# Fitting an antibody Fv to a nucleotidyltransferase domain

An aspartate sits on a strand of the target, a nucleotidyltransferase domain-containing protein from Bacillota, where an acidic patch meets aromatic and aliphatic side chains.

Target sequence: MKFGISGDTLSIIISTLREFAEIKKASVFGSRALGNYKNGSDIDLVVFGPEVTTEIINLLSIKLNEELSLPYYFDVIHYETLDSKELKEHVDTFAKGFYP

Starting Fv: VH: EVQLVQSGAEVKKPGESLKISCKGSGYSSTLNRMGWVRQMPGKGLEWMGYIFLLDLQTRYSEKFKVQVTISADKSISTAYLQWSSLKASDTAMYYCARMDKDVFQNKRYYVWGQGTLVTVSS VL: DIVMTQTPLSLSVTPGQPASISCRSSQSFLGIDVDGGLHWYLQKPGQSPQLLIYEVSNRASGVPDRFSGSGSGTDFTLKISRVEAEDVGVYYCMQDLKGRWTFGQGTKVEIK

Folding the sequences together gives this model.
């Protein structure tokens, strides 16, 4: 159990991220990083990579939320295009890396 | 404070197109999903889908997946619900509803628009 | 899809008396955390739905303490300890656990 996520589930997430060469790093943020999650809390992911596009984020989100039948909702954001000061500060301070 | 203001009531004929809007004000940097909910006359609430404003990703209820298009204009914090060809059975009240997620407090805030009445009749 | 079933569908209550509304989920597995995904709304006549109870048992801001929520697994309950005239409307349970919302059919509460 890491971030309240089983090792099997985390491995599936990592394998999915690996499908996208543009994604250089990934971290959890939000409740999973802060430790105030509940069992059914979203899995909030931030991905890093200067070449990550909106289409790549959309494809990753579809895989995680629709195709893989995981029992979680995933919020996926891209760090380099993030324009929210508050969210960026949260990620910078509290996000926890898990990929590569 | 977040407020959602919807476009005005519509009276349409079958086969016509329609696009209704939902504008948020007091918009914050939190994660938010702009959703649409249908309420047919005298009936309950039906979730239609949402758009994630950060990346414009959409997700639809299977019932509505091919019947409507959800879109948004981030620059004016406005979401849209659109039909290419209305039917009489589309007569309903349509609410927008936004879920704002506060990542620090692990808290969700739900805000509803006032509703847009759409009447489709010959 | 998860189906939320409310009982009763209609309730006629003498002012000052208690009321209880049940909501049952078709699924209790697949990692659904009832604390994070079951909510209650009130739609007063002519108004938009308003949040009453979030995450099973937490009252939304401004909601009187005569409203309480409870439950676990597939079975959830909204209680009104003393019904007042302003409580008239249709009550909906709603779940949002996998990013998809599902509403119960609604329970219409009226004053006798």
């Amino acid at each position: 159990m890491k971030f309240g996520i089983s090792g099997d589930t985390l491995s599936i997430i990592i394998s999915t991220l690996r499908e996208f060469a543009e994604i250089k790093k990934a971290s959890v943020f939000g409740s999973r990083a802060l430790g105030n999650y509940k069992n059914g809390s979203d899995i909030d992911l931030v991905v890093f990579g200067p070449e990550v596009t909106t289409e790549i984020i959309n494809l990753l989100s579809i895989k995680l939320n629709e195709e893989l039948s995981l029992p979680y909702y995933f919020d996926v954001i891209h760090y380099e295009t993030l324009d929210s000061k508050e969210l960026k500060e949260h990620v910078d301070t509290f996000a926890k890396g898990f990929y590569p | 404070e977040v407020q959602l203001v919807q476009s005005g009531a519509e009276v349409k004929k079958p086969g016509e197109s329609l696009k209704i809007s939902c504008k948020g004000s007091g918009y914050s940097s939190t994660l938010n999903r702009m959703g649409w909910v249908r309420q047919m006359p005298g009936k309950g609430l039906e979730w239609m889908g949402y758009i994630f404003l950060l990346d414009l990703q959409t997700r639809y209820s299977e019932k509505f997946k091919v019947q409507v298009t959800i879109s948004a204009d981030k620059s004016i914090s406005t979401a849209y619900l659109q039909w290419s060809s209305l039917k009489a059975s589309d007569t309903a009240m349509y609410y927008c509803a936004r879920m704002d997620k506060d990542v620090f407090q692990n808290k969700r805030y739900y805000v509803w628009g006032q509703g847009t009445l759409v009447t489709v009749s010959s | 899809d998860i189906v939320m079933t409310q009982t009763p569908l209609s309730l006629s209550v003498t002012p000052g008396q208690p009321a209880s509304i049940s909501c049952r989920s078709s699924q209790s597995f697949l990692g659904i955390d009832v604390d994070g995904g079951l909510h209650w709304y009130l739609q007063k006549p002519g108004q938009s739905p308003q949040l009453l109870i979030y995450e099973v048992s937490n009252r939304a801001s401004g909601v009187p303490d005569r409203f309480s929520g409870s439950g676990s697994g597939t079975d959830f309950t909204l209680k009104i300890s003393r019904v007042e005239a302003e409580d008239v409307g249709v009550y909906y349970c709603m779940q949002d656990l996998k990013g998809r919302w599902t509403f119960g059919q609604g329970t219409k509460v009226e004053i006798k």

That aspartate is Asp75, and the starting antibody reaches it with heavy-chain Leu31, Arg33 and Lys101. Residues without a heavy-chain or light-chain label belong to the target, and numbering is sequential along each chain. All structures and binding changes here come from computer prediction, not experiment. Each variant is compared with its parent, the best design so far.

## 1. Heavy-chain L31W

Predicted binding is reduced by heavy-chain L31W. The CDR-H1 leucine rests against Phe29 and Asp75, and tryptophan keeps both while adding Leu87. The contacts alone don't explain the loss, though the indole may be too bulky here.

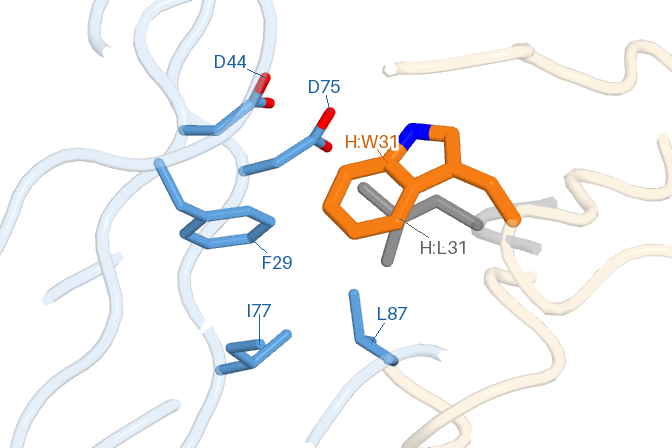
Heavy-chain L31W near Phe29, Asp75 and Leu87, with the old side chain gray, the new one orange and target residues blue. Here and below, any dashes link polar atoms that lie close in one sampled model; the text goes by what most predictions agree on, which may be fewer bonds.

## 2. Heavy-chain L31V/R33H

Heavy-chain L31V/R33H underperforms in silico. Valine loses Phe29 and only grazes Asp75. Histidine hydrogen-bonds to Tyr73 and Asp75 but lacks arginine's salt bridges to Asp42 and Asp75. Either shortened side chain could be responsible.

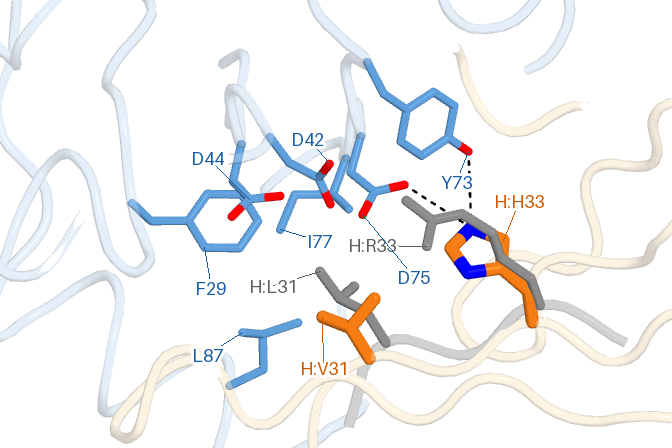
Heavy-chain L31V/R33H with Phe29, Asp42, Tyr73 and Asp75.

## 3. Heavy-chain F104Y, light-chain D35Y

With heavy-chain F104Y and light-chain D35Y, the modelled interaction gets stronger, and both are carried forward. The CDR-H3 tyrosine keeps phenylalanine's contacts with Asn36, His90 and Phe94. The CDR-L1 tyrosine lies against Lys38, which aspartate hardly reached. Elsewhere, light-chain Lys98 gains a hydrogen bond to the Asn65 backbone. Neither mutation can be credited alone.

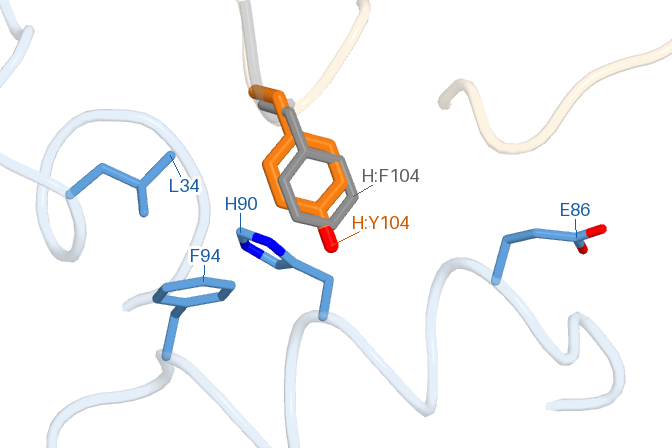
Heavy-chain F104Y beside Leu34, His90 and Phe94.

## 4. Heavy-chain L54F, light-chain G99D

Heavy-chain L54F with light-chain G99D sharply reduces predicted binding. In CDR-H2, phenylalanine retains Ile77 and Leu82 but loses Leu87. The CDR-L3 aspartate meets Asn65 and Tyr73 but lands near Glu66, so charge repulsion plausibly contributes.

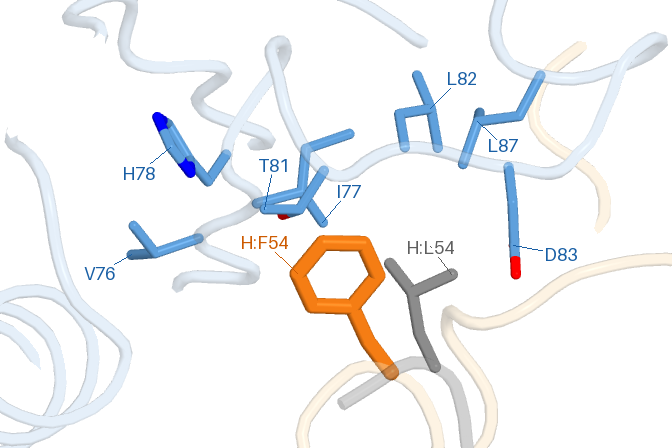
Heavy-chain L54F near Ile77, Leu82 and Leu87.

## 5. Heavy-chain L54W/Q105T, light-chain G31H

Heavy-chain L54W/Q105T with light-chain G31H outperforms in silico and becomes the parent. Tryptophan keeps Ile77 and exchanges Leu82 and Leu87 for Asp75, while neither threonine nor histidine holds a lasting contact. Heavy-chain Arg59 trades its Glu66 salt bridge for hydrogen bonds to Asn58 and Ser61, and heavy-chain Val103 gains a backbone hydrogen bond with Ser31. The benefit may lie in this wider rearrangement.

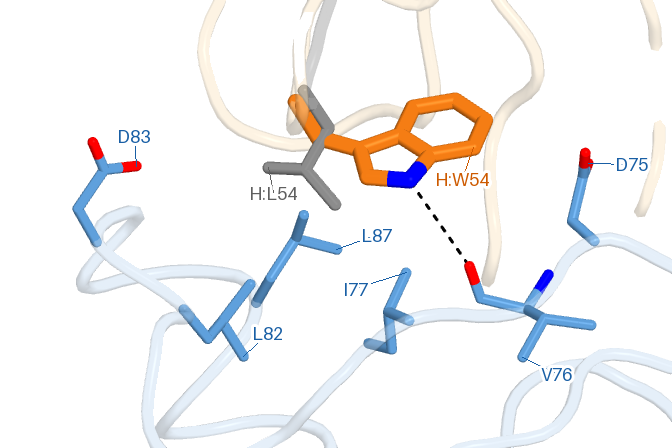
Heavy-chain L54W near Asp75, Ile77 and Leu82.

## 6. Heavy-chain W54L/V103Y/N106G

The modelled interaction gets weaker with heavy-chain W54L/V103Y/N106G. Leucine returns to Leu82 and Leu87, leaving Asp75, and tyrosine preserves valine's contacts. Glycine gives up asparagine's packing against Ser41 and Asp42 and its hydrogen bond to the Asp42 backbone, a plausible cost that is not isolated here.

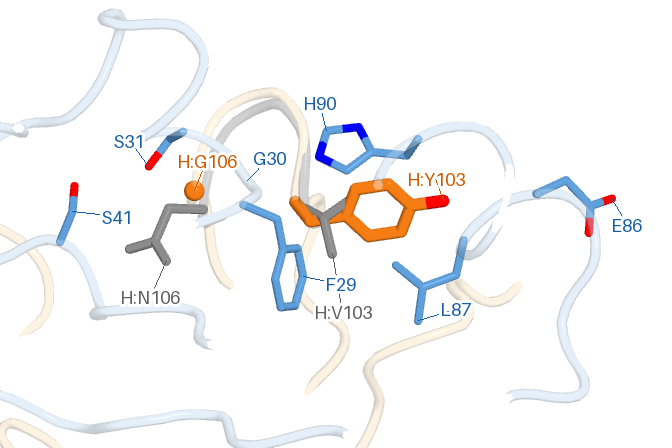
Heavy-chain V103Y/N106G with Ser31, Ser41, Leu87 and His90.

## 7. Heavy-chain S29G/L31I

Heavy-chain S29G/L31I underperforms badly in silico. Local contacts explain little: serine was only marginally engaged, and isoleucine still meets Phe29 and Asp75. However, heavy-chain Ser28 and Val103 lose their backbone hydrogen bonds to Ser84 and Ser31, respectively. Glycine's flexibility or isoleucine's branching may unsettle CDR-H1.

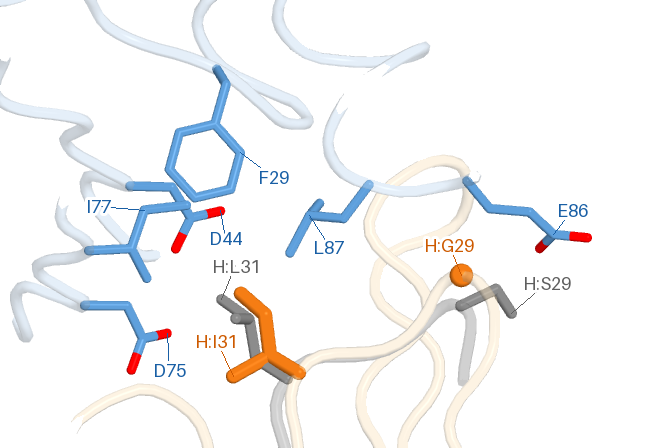
Heavy-chain S29G/L31I near Phe29, Asp75 and Glu86.

## 8. Heavy-chain V103I

Predicted binding is essentially unchanged by heavy-chain V103I, so the parent keeps valine. Isoleucine still contacts Leu87 and His90, although the backbone hydrogen bond with Ser31 disappears. A slightly larger aliphatic group seems tolerated.

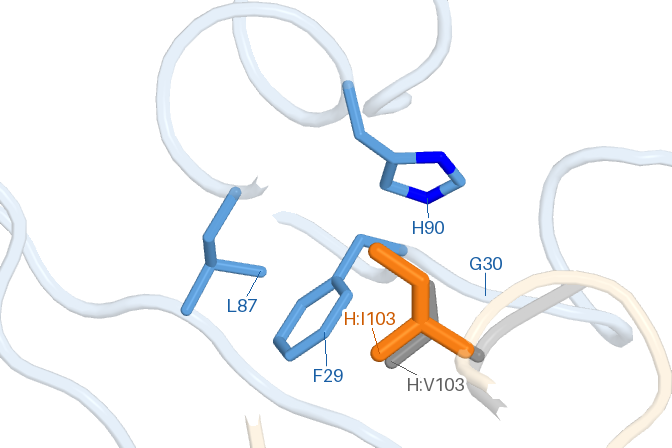
Heavy-chain V103I beside Phe29, Leu87 and His90.

## 9. Light-chain L97F

Light-chain L97F improves predicted binding and is kept. The CDR-L3 leucine had no stable partner, whereas phenylalanine reaches Pro71, and neighbouring light-chain Lys98 now rests against Tyr72. Aromatic faces pair well with proline rings, which probably explains the gain.

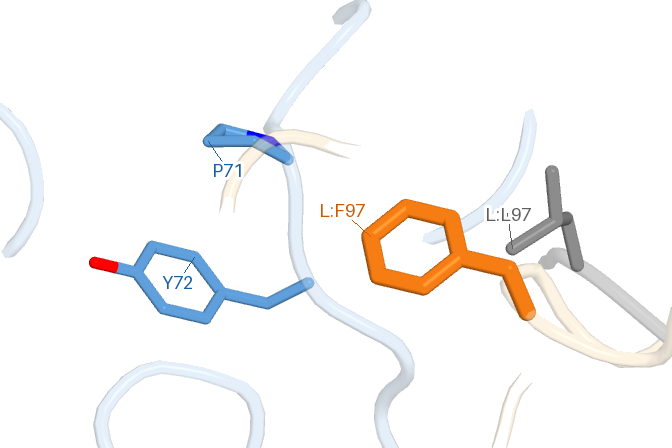
Light-chain L97F beside Pro71 and Tyr72.

## 10. Heavy-chain L31N/W54R, light-chain G99L

Combining heavy-chain L31N/W54R with light-chain G99L makes the modelled interaction much weaker. Asparagine abandons Phe29, Asp75 and Leu87. Arginine forms a salt bridge to Asp75 but loses Ile77, while the new leucine meets Tyr73. These additions apparently cannot replace the lost hydrophobic packing.

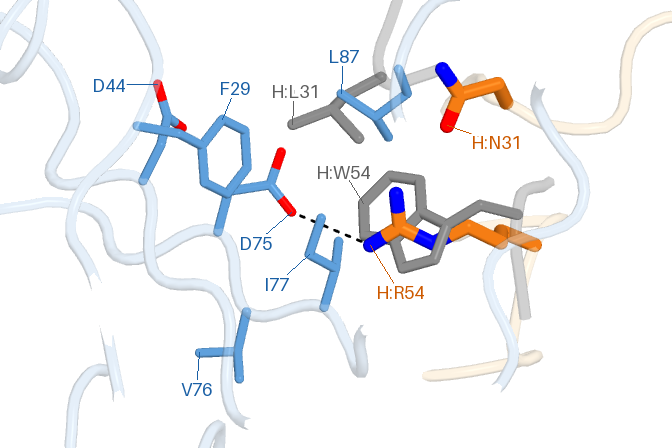
Heavy-chain L31N/W54R with Phe29, Asp75, Ile77 and Leu87.

## 11. Heavy-chain D55L/Q57Y

Predicted binding is greatly reduced with heavy-chain D55L/Q57Y. Leucine engages Ile57, Ile77 and His78 where aspartate only skimmed the surface, and tyrosine exchanges glutamine's Thr54 contact for Ser61. Meanwhile heavy-chain Trp54 leaves Asp75 and Ile77 for Ser84, suggesting that the new CDR-H2 contacts come at a neighbour's expense.

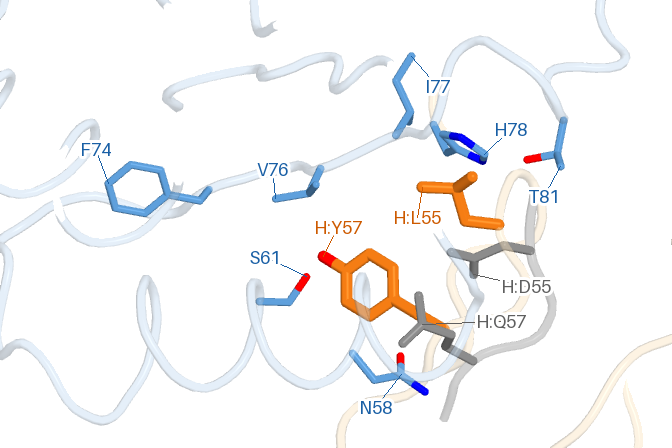
Heavy-chain D55L/Q57Y near Asn58, Ser61, Ile77 and His78.

## 12. Heavy-chain V103R

Heavy-chain V103R weakens the modelled interaction severely. Valine fits among Phe29, Leu87 and His90 and makes a backbone hydrogen bond with Ser31, but arginine retains only His90. The pose shifts, and heavy-chain Asn106 loses Asp42. This largely nonpolar spot seems ill suited to a long, charged side chain.

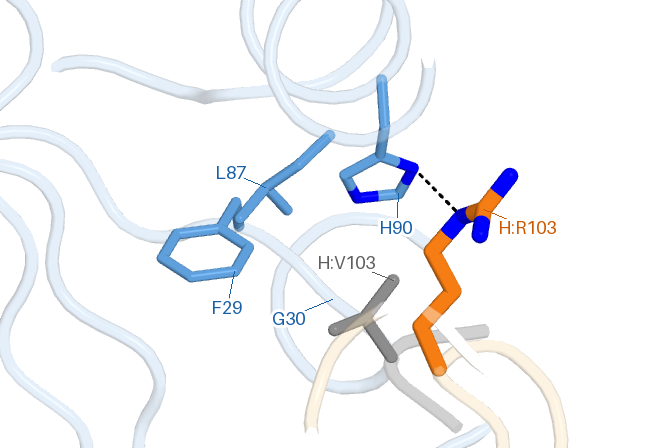
Heavy-chain V103R beside Phe29, Leu87 and His90.

## 13. Heavy-chain K101Y/V103N

In silico, heavy-chain K101Y/V103N underperforms by a wide margin. The variant cannot be placed reliably, so its contacts are unknown. Tyrosine removes the charge that paired with Asp42, Asp44 and Asp75, and asparagine replaces a well-packed valine with a polar group. Either could be costly.

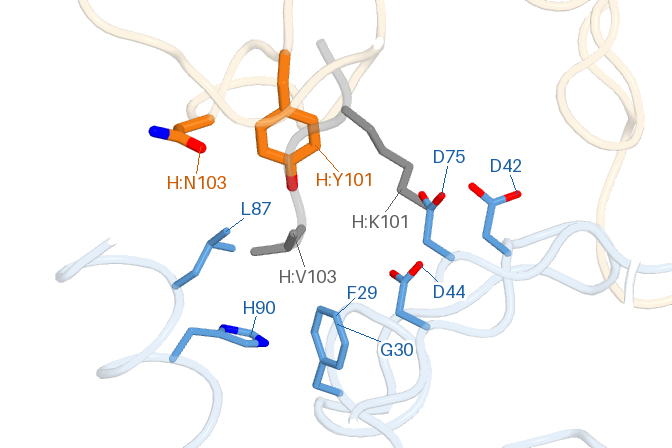
Heavy-chain K101Y/V103N laid onto the parent's pose, with Asp42, Asp44, Asp75 and His90.

## 14. Heavy-chain F52M/N106T

Heavy-chain F52M/N106T reduces predicted binding. Methionine, like phenylalanine, makes only glancing contact. Threonine loses asparagine's hold on Ser41 and Asp42, including the hydrogen bond to the backbone. This echoes variant 6 and suggests the amide matters, although neither variant changes it alone.

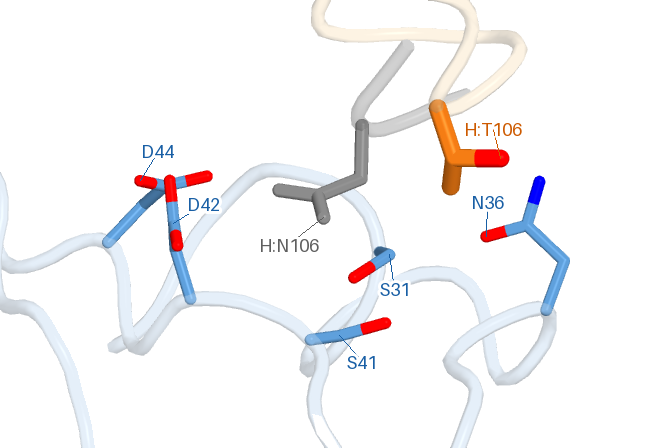
Heavy-chain N106T near Ser31, Asn36, Ser41 and Asp42.

## 15. Heavy-chain F52K, light-chain F97L

The modelled interaction gets far weaker with heavy-chain F52K and light-chain F97L. The reversion to leucine surrenders Pro71, undoing variant 9. Lysine just brushes Ser61, where phenylalanine brushed Tyr73 and Asp75, and heavy-chain Arg59 loses its Ser61 hydrogen bond. Both mutations may contribute.

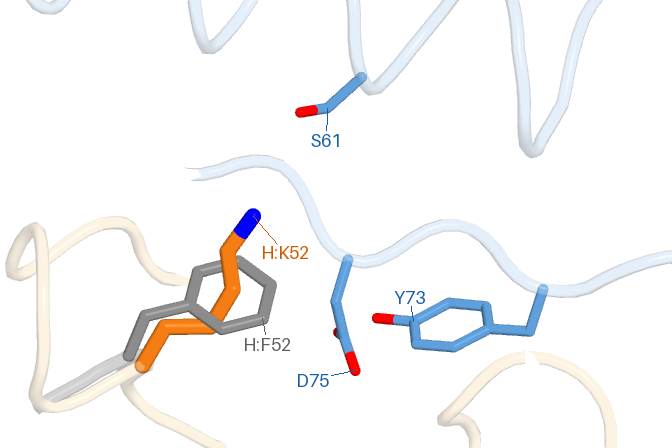
Heavy-chain F52K with Ser61, Tyr73 and Asp75.

## 16. Light-chain L30I

Light-chain L30I leaves predicted binding about the same, and the parent stands. Isoleucine loses the CDR-L1 leucine's contact with Pro71, perhaps at little cost because light-chain Phe97 also covers that proline.

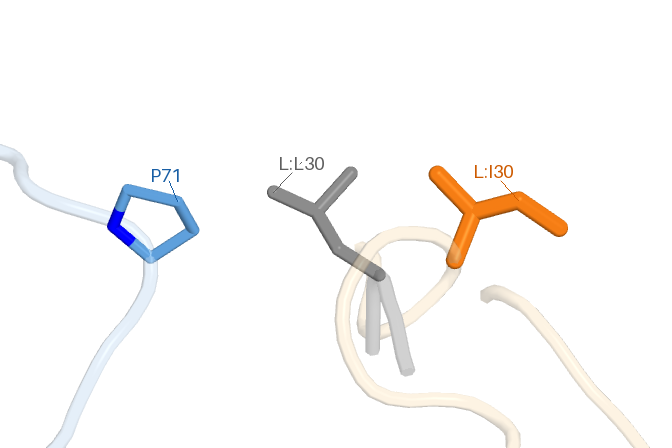
Light-chain L30I beside Pro71.

## The resulting design

The best design is variant 9, whose predicted binding is greatly improved over the start, with a confidently modelled interface. It carries heavy-chain L54W/F104Y/Q105T and light-chain G31H/D35Y/L97F.

Final Fv: VH: EVQLVQSGAEVKKPGESLKISCKGSGYSSTLNRMGWVRQMPGKGLEWMGYIFLWDLQTRYSEKFKVQVTISADKSISTAYLQWSSLKASDTAMYYCARMDKDVYTNKRYYVWGQGTLVTVSS VL: DIVMTQTPLSLSVTPGQPASISCRSSQSFLHIDVYGGLHWYLQKPGQSPQLLIYEVSNRASGVPDRFSGSGSGTDFTLKISRVEAEDVGVYYCMQDFKGRWTFGQGTKVEIK

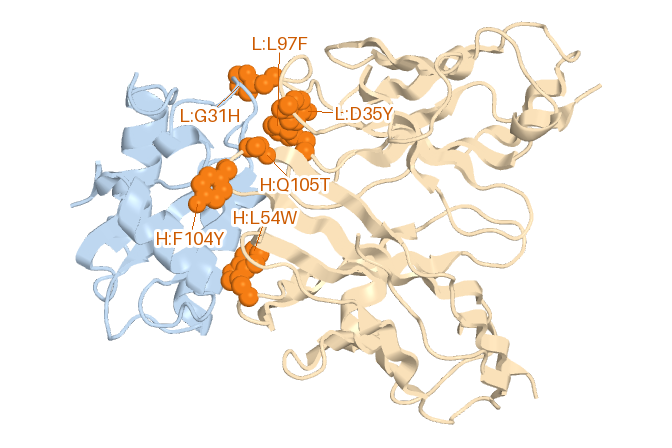
The final complex, with the target pale blue, the binder pale orange and side chains that differ from the start as orange spheres.

## What this target wants

The predictions favor positive charge facing Asp42, Asp44 and Asp75, supplied by heavy-chain Arg33, Lys101 and Arg108. Beside that patch, Phe29 and Leu87 suit modest aliphatic side chains: leucine at heavy-chain 31, and valine or isoleucine at heavy-chain 103. Asparagine at heavy-chain 106 appears useful for its hydrogen bond to the Asp42 backbone.

Around this core, the models favor aromatic rings. The clearest case is light-chain Phe97 on Pro71. Heavy-chain Trp54, on Asp75 and Ile77, and heavy-chain Tyr104, on His90 and Phe94, are supported only in combination with other mutations.

The predictions argue against tryptophan at heavy-chain 31 and arginine at heavy-chain 103. Less directly, they disfavor an acid near Glu66, removing the basic residues that face the aspartates, polar replacements for hydrophobic contacts, and CDR-H2 changes that draw heavy-chain Trp54 away from the Asp75 strand.